The target was a DUF2514 domain-containing protein.

Target sequence: MMTLISKGWPYLVVVALGATIYFWGSNNGQDKIQAKWDAQKVEDQKAYNKLKGEYDVRNRQHSYEVGMLTTRLQTAESNYAGELARLSSDYDSRMQQSSKRADVYKRQAEAGAFECRSLASHAAELDSSLEQGRRVVEELRATVRLRDNQLIELGNQIKADRKLLQ

Starting minibinder sequence: MTLAERLERAIDGALDAVSGLDEGPDAAELLRSRFSRFRDEVEALRDDDSPDARRAYRAASPALDPGERILDILERRAR

The two are predicted to dock like this:
């Protein structure tokens, strides 16, 4: 019959060894979990930084493209305003010339018969009416040029927006 | 060519013809030709229902009456 007291010392060694193995295994397991967690955090941060960097580059390119398109639109509007100012000045000059031609028609009629005076009156009226009509046509053509340029720049803005969202 | 470009050319042609009414035996025929072209372009604008065509018609149509009166006078003088 074995004496349990005299043999209890081997059980204490087994328990101590088991506790040592368990403690060592538990510490190594915790260290590996911490290292995995730290590595995952680093990879997540790298992925975020890369995505943010790519988005920031696209945002800067989009802002530059929008800025260039805005400048072109402002230039088109400035050119339109300058065109209208020139047309207004040209109209004033042409109406002064029309009035001078009306005086010429009148003097020609005063040198001739009554029907020459009627002809001169109708010629002056036709001349003035044609100059008034020309002004409106020239303004409409200038407006069409502005609208076409605005549509072109709107199309370019849409392309820039689509490129940003790729 | 657009309607606006044709109308502008017709206006320029009519203005040149009016300015030259006293410049020789062909002046009356030149005005008749140029004004007929102008009238045709104004009629084309009347049939167009766009806002720009209506605005151009309102601006150009006042010239129709004085032009027809000149041609009536010139026809009477040719008889």
């Amino acid at each position: 019959m074995m004496t349990l007291i005299s043999k209890g010392w081997p059980y204490l060694v087994v328990v101590a060894l088991g506790a040592t193995i368990y403690f060592w295994g538990s510490n190594n397991g915790q260290d590996k979990i911490q290292a995995k967690w730290d590595a995952q955090k680093v990879e997540d941060q790298k992925a975020y930084n890369k995505l943010k960097g790519e988005y920031d580059v696209r945002n800067r390119q989009h802002s530059y493209e929008v800025g260039m398109l805005t400048t072109r639109l402002q230039t088109a509007e400035s050119n339109y305003a300058g065109e209208l100012a020139r047309l207004s000045s040209d109209y004033d000059s042409r109406m002064q010339q029309s009035s001078k031609r009306a005086d010429v028609y009148k003097r020609q009629a005063e040198a001739g018969a009554f029907e020459c005076r009627s002809l001169a009156s109708h010629a002056a009226e036709l001349d003035s009416s044609l100059e008034q009509g020309r002004r409106v046509v020239e303004e409409l053509r200038a407006t069409v040029r502005l609208r076409d340029n605005q549509l072109i720049e709107l199309g370019n803005q849409i392309k820039a927006d689509r490129k940003l969202l790729q | 060519m657009t309607l606006a470009e044709r109308l502008e050319r017709a206006i320029d042609g009519a203005l040149d013809a009016v300015s030259g009414l006293d410049e020789g035996p062909d002046a009356a025929e030149l005005l008749r030709s140029r004004f007929s072209r102008f009238r045709d372009e104004v009629e084309a604008l009347r049939d167009d229902d766009s806002p720009d065509a209506r605005r151009a018609y309102r601006a150009a149509s006042p010239a129709l009456d004085p032009g027809e009166r000149i041609l009536d006078i010139l026809e009477r003088r040719a008889r």

None of these binders was made or assayed, so every structure and outcome here is a computed prediction.

## Positions 7 and 69

The variant Leu7→Ala + Arg69→Lys left predicted affinity about level, so the starting design remained the incumbent, or best so far. On the binder's first helix, alanine still touched the target's Val137, while on the third, lysine took over arginine's place against the target's His122.

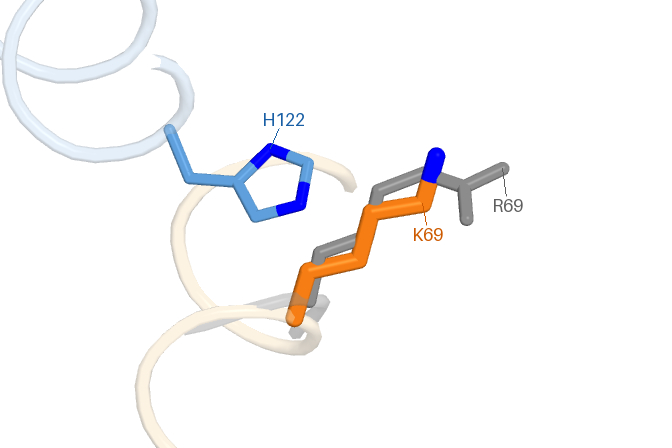
Arg69→Lys beside the target's His122, with the old side chain in gray, the new one in orange and the target in blue. The close-ups each come from a single predicted structure, whose polar contacts are dashed; some don't hold up in repeat predictions, and the text doesn't count them.

## Position 38

The binder was modified through Phe38→Gly, and its predicted affinity fell sharply. Phenylalanine had reached from the second helix to the target's Leu130; with glycine, no reliable complex could be modelled. Removing the ring probably left a hydrophobic gap, and glycine may also have loosened the helix.

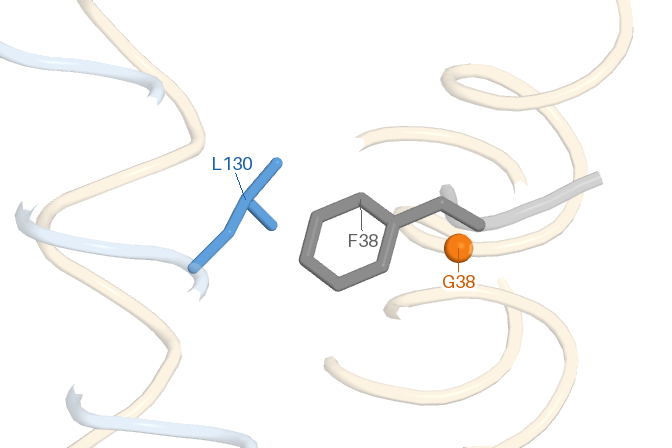
Phe38→Gly beside the target's Leu130.

## Positions 22 and 38

The Asp22→Lys + Phe38→Pro variant lost a great deal of predicted affinity. The binder's loop residue Asp22 had hydrogen-bonded to the target's Gln108, and Phe38 had rested on the target's Leu130, but the variant had no convincing placement. Proline inside a helix was a natural suspect, although the charge reversal could have contributed.

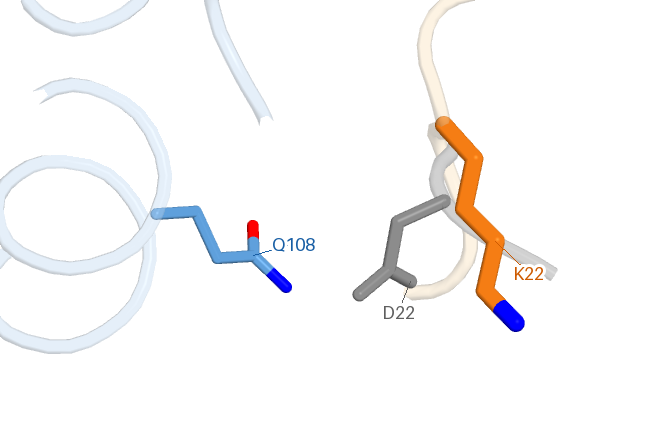
Asp22→Lys beside the target's Gln108.

## Positions 18 and 69

With Val18→Trp + Arg69→Ala, computed affinity dropped far below the incumbent's. Valine, on the first helix, had nestled among the target's Tyr105, Ala123 and Leu126, and arginine had lain against the target's His122. No dependable binding mode remained. Tryptophan may have been too bulky, but its effect could not be separated from the loss of arginine.

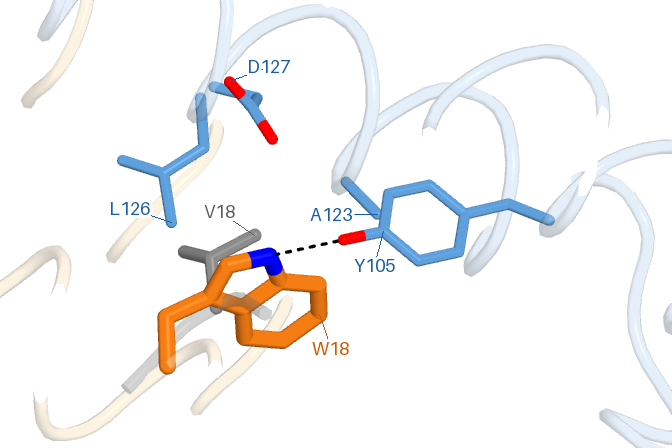
Val18→Trp with the target's Tyr105, Ala123, Leu126 and Asp127.

## Positions 14 and 74

The variant Ala14→Lys + Leu74→Ile brought a large predicted loss of affinity. The first helix's Ala14 had touched the target's Leu130, whereas the third helix's Leu74 had no consistent target contact. The new complex was too uncertain to interpret, though a charge beside that hydrophobic leucine was a plausible cause.

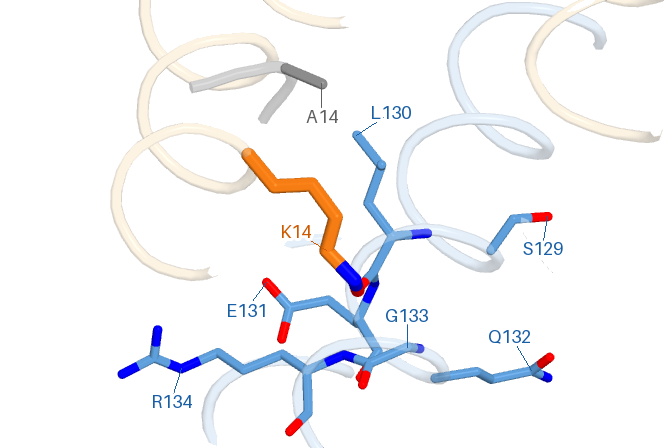
Ala14→Lys with the target's Ser129 through Arg134.

## Positions 4 and 73

Ala4→Leu + Ile73→Asp came next, and predicted affinity rose, making this variant the incumbent. Near the start of the first helix, leucine kept alanine's contact with the target's Arg141 and also reached its Leu140. On the third helix, aspartate traded isoleucine's packing against the target's Ser118 and Leu119 for hydrogen bonds to its Ser118 and His122. The binder's Asp22 also settled against the target's Gln108. Either the added hydrophobic surface or the polar pairing could have explained the gain.

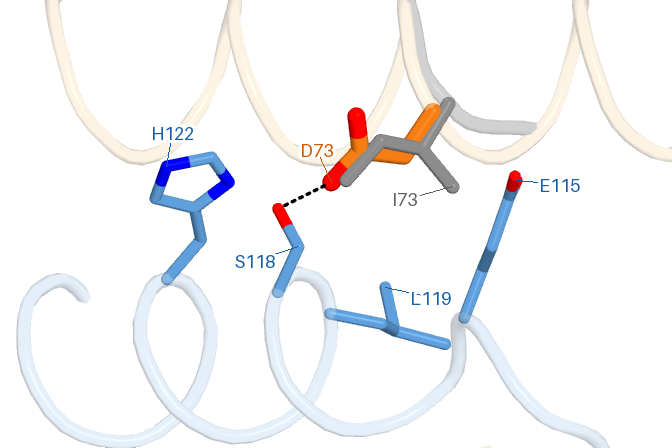
Ile73→Asp with the target's Glu115, Ser118, Leu119 and His122.

## Position 77

The Arg77→Met variant roughly kept its predicted affinity and was not adopted. Near the end of the third helix, arginine had only grazed the target's Cys116 and Leu119, and methionine brushed these and Glu115 just as lightly. New contacts elsewhere, including a salt bridge from the binder's Arg76 to the target's Glu115, brought no clear benefit.

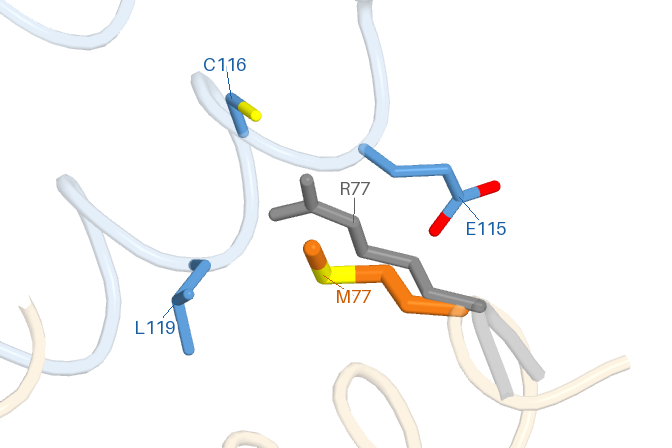
Arg77→Met with the target's Glu115, Cys116 and Leu119.

## Positions 14 and 69

With Ala14→Ile + Arg69→Val, modelled affinity decreased relative to the incumbent. The positions kept their respective target partners, Leu130 and His122. However, the binder's Val18 lost touch with the target's Ala123 and Leu126, and the binder's Ala63 with the target's Ser129. Both new side chains branch close to the backbone, and either may have nudged the helices out of position.

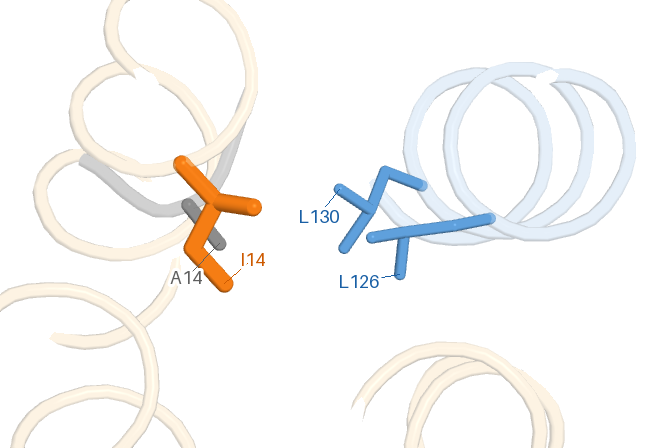
Ala14→Ile with the target's Leu126 and Leu130.

## Position 70

The variant Ile70→Val gave about the same predicted affinity, and the incumbent stood. This shorter third-helix side chain still met the target's His122, Ala123 and Leu126 but no longer reached its Leu119. The binder's Asp73 picked up contact with that leucine, perhaps compensating.

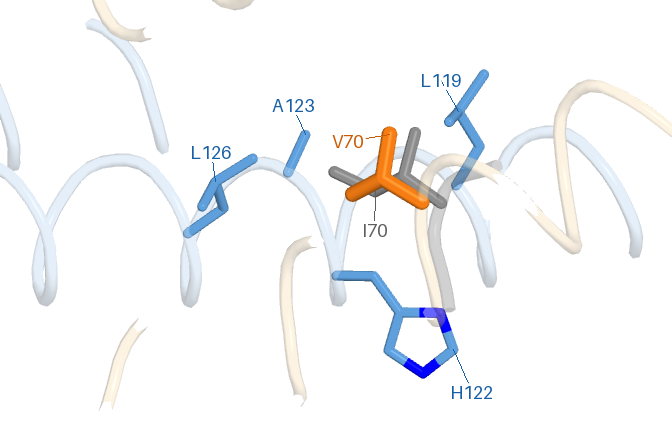
Ile70→Val with the target's Leu119, His122, Ala123 and Leu126.

## Position 73

The binder was modified through Asp73→Glu, and its predicted affinity held steady, so aspartate stayed. The longer glutamate gave up the hydrogen bonds to the target's Ser118 and His122 and merely skimmed its Glu115, Ser118 and Leu119. This suggested that those bonds were not essential.

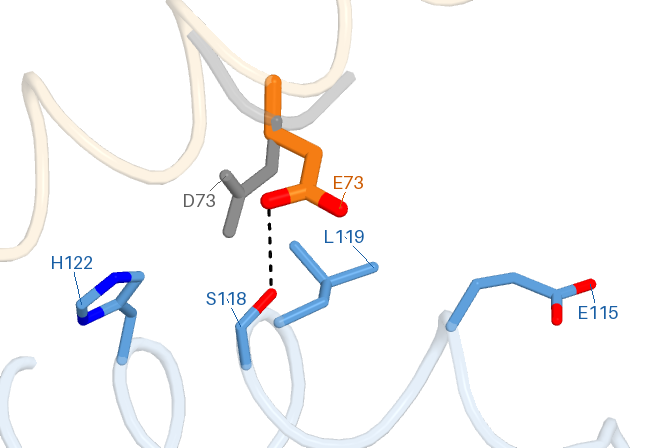
Asp73→Glu with the target's Glu115, Ser118, Leu119 and His122.

## Positions 19 and 55

The Ser19→Arg + Arg55→Glu variant kept its computed affinity without displacing the incumbent. On the first helix, serine had scarcely reached the target. Arginine there formed salt bridges with the target's Asp127 and Glu131 and contacted its Arg101, but also brought positive charge close to that residue and the target's Arg94. On the third helix, Glu55 stayed against the target's Leu140 but lost the salt bridge to its Glu139. Gains and penalties may have cancelled.

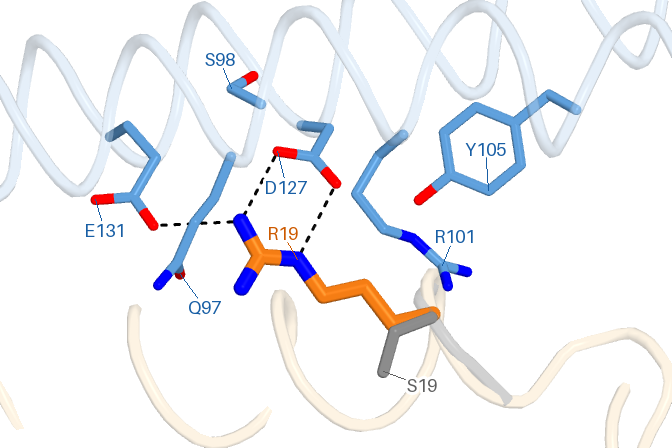
Ser19→Arg with target residues including Arg101, Tyr105, Asp127 and Glu131.

## Position 7

With Leu7→Ala alone, predicted affinity about matched the incumbent's, and leucine was retained. This time alanine made no lasting contact with the target's Val137. Together with the first variant, this suggested that a large side chain here contributed little.

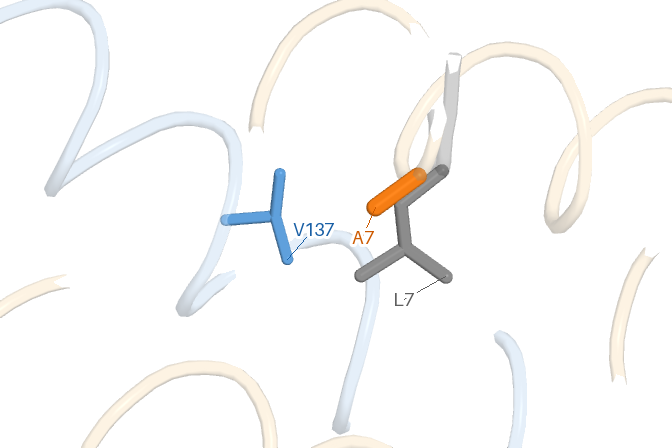
Leu7→Ala beside the target's Val137.

## Position 8

The variant Glu8→Lys delivered a predicted affinity gain and became the incumbent. Glutamate, on the first helix, had formed a salt bridge with the target's Arg141 but sat near its negatively charged Glu138. Lysine instead lay against the target's Val137 and Glu138.

There were apparent costs: lysine approached the target's positive Arg134 and Arg141, and the binder's Glu5 and Arg55 also lost their salt bridges. Better packing and relief of the repulsion between acids presumably outweighed these.

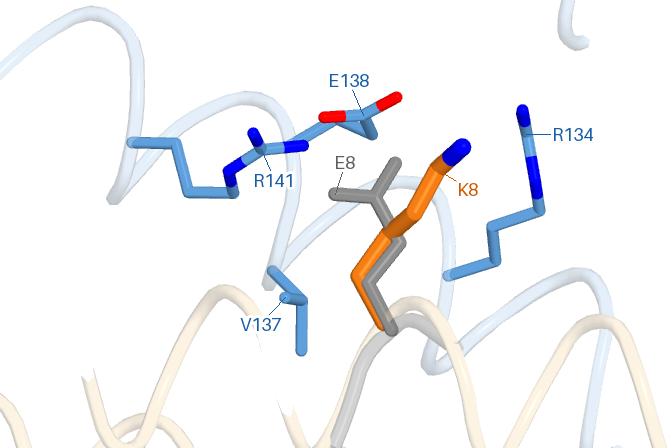
Glu8→Lys with the target's Arg134, Val137, Glu138 and Arg141.

## Positions 38 and 55

Phe38→Ile + Arg55→Gly was applied, and predicted affinity fell steeply. The original side chains had rested on the target's Leu130 and Leu140, respectively, and without them the binder could not be placed reliably. Isoleucine may have been a poor substitute for the aromatic ring, though glycine could also have weakened the third helix.

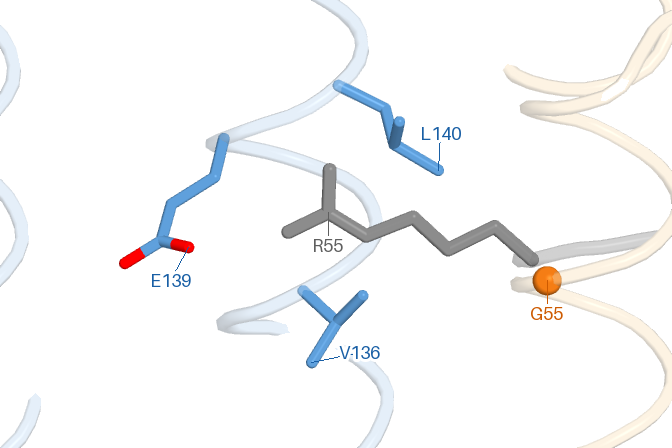
Arg55→Gly, laid onto the earlier design's pose, with the target's Val136, Glu139 and Leu140.

## Positions 12 and 67

The Asp12→Ser + Gly67→Leu variant lost much of its predicted affinity. The first helix's Asp12 had made a salt bridge with the target's Arg134, while the third helix's Gly67 lay just within reach of the target's Leu126. No trustworthy complex emerged. The missing charge pair, crowding by leucine, or both could have been responsible.

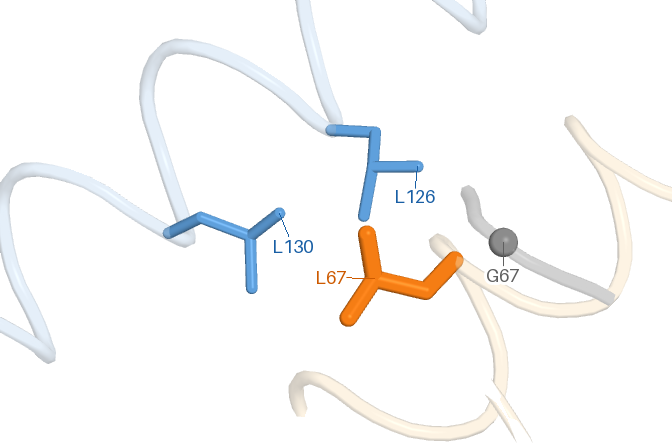
Gly67→Leu, laid onto the earlier design's pose, with the target's Leu126 and Leu130.

## Position 14

With Ala14→Leu, modelled affinity was on a par with the incumbent's, and alanine stayed. Leucine preserved the contact with the target's Leu130 and extended to its Leu126. Size alone therefore seemed unlikely to explain the earlier lysine and isoleucine results, leaving charge, branching or the accompanying substitutions as candidates.

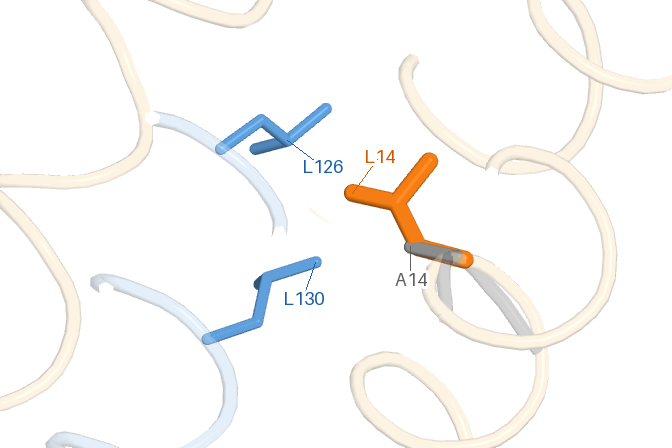
Ala14→Leu with the target's Leu126 and Leu130.

## Position 4

The variant Leu4→Phe left predicted affinity essentially unchanged and was not carried forward. The ring kept leucine's contacts with the target's Leu140 and Arg141 and added its Val144. Leucine may already have covered the useful part of this patch.

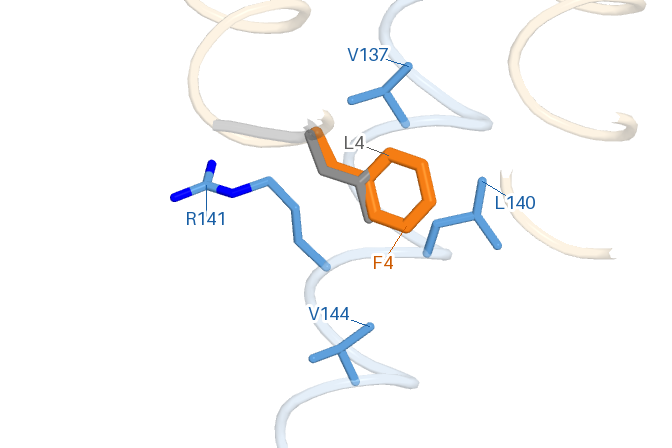
Leu4→Phe with the target's Val137, Leu140, Arg141 and Val144.

## The resulting design

The best design overall carried Ala4→Leu + Glu8→Lys + Ile73→Asp. It was predicted to bind far better than the start, and its interface was modelled with confidence.

Final sequence: MTLLERLKRAIDGALDAVSGLDEGPDAAELLRSRFSRFRDEVEALRDDDSPDARRAYRAASPALDPGERILDDLERRAR

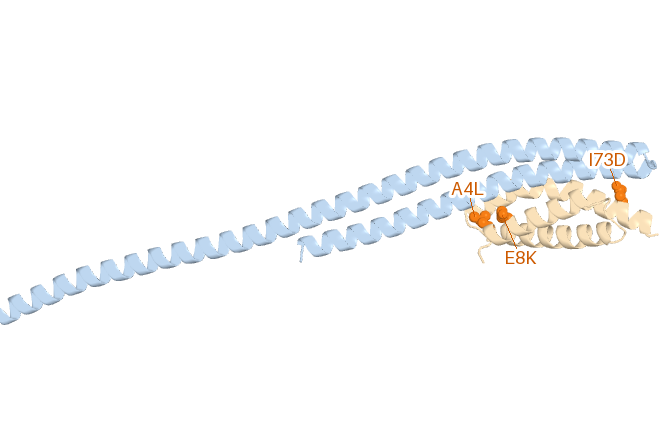
The final complex, with the target in pale blue, the binder in pale orange and side chains that differ from the start as orange spheres.

## What this target wants

The predictions favored a close hydrophobic fit around the target's Leu126 and Leu130, supplied by the binder's Ile11, Ala14, Leu15, Val18, Phe38, Ala63, Pro66 and Ile70. The case for keeping Phe38 was clearest, since every variant replacing it fared far worse, although only glycine was tried alone. Binder position 14 accepted leucine, and position 70 valine.

Around that center, the favored binder had lysine at position 8, beside the target's Glu138, and combined a large hydrophobic residue at 4 with an acidic one at 73. It also retained Asp12 opposite the target's Arg134 and Asp22 opposite the target's Gln108. Binder positions 7 and 77 tolerated the changes tried, and extra contacts alone did not guarantee a predicted gain.

With the caveat that most came from paired substitutions, the predictions argued against introducing glycine or proline at helical contact positions, adding charge or branching near the backbone at 14, and placing bulky side chains at 18 or 67.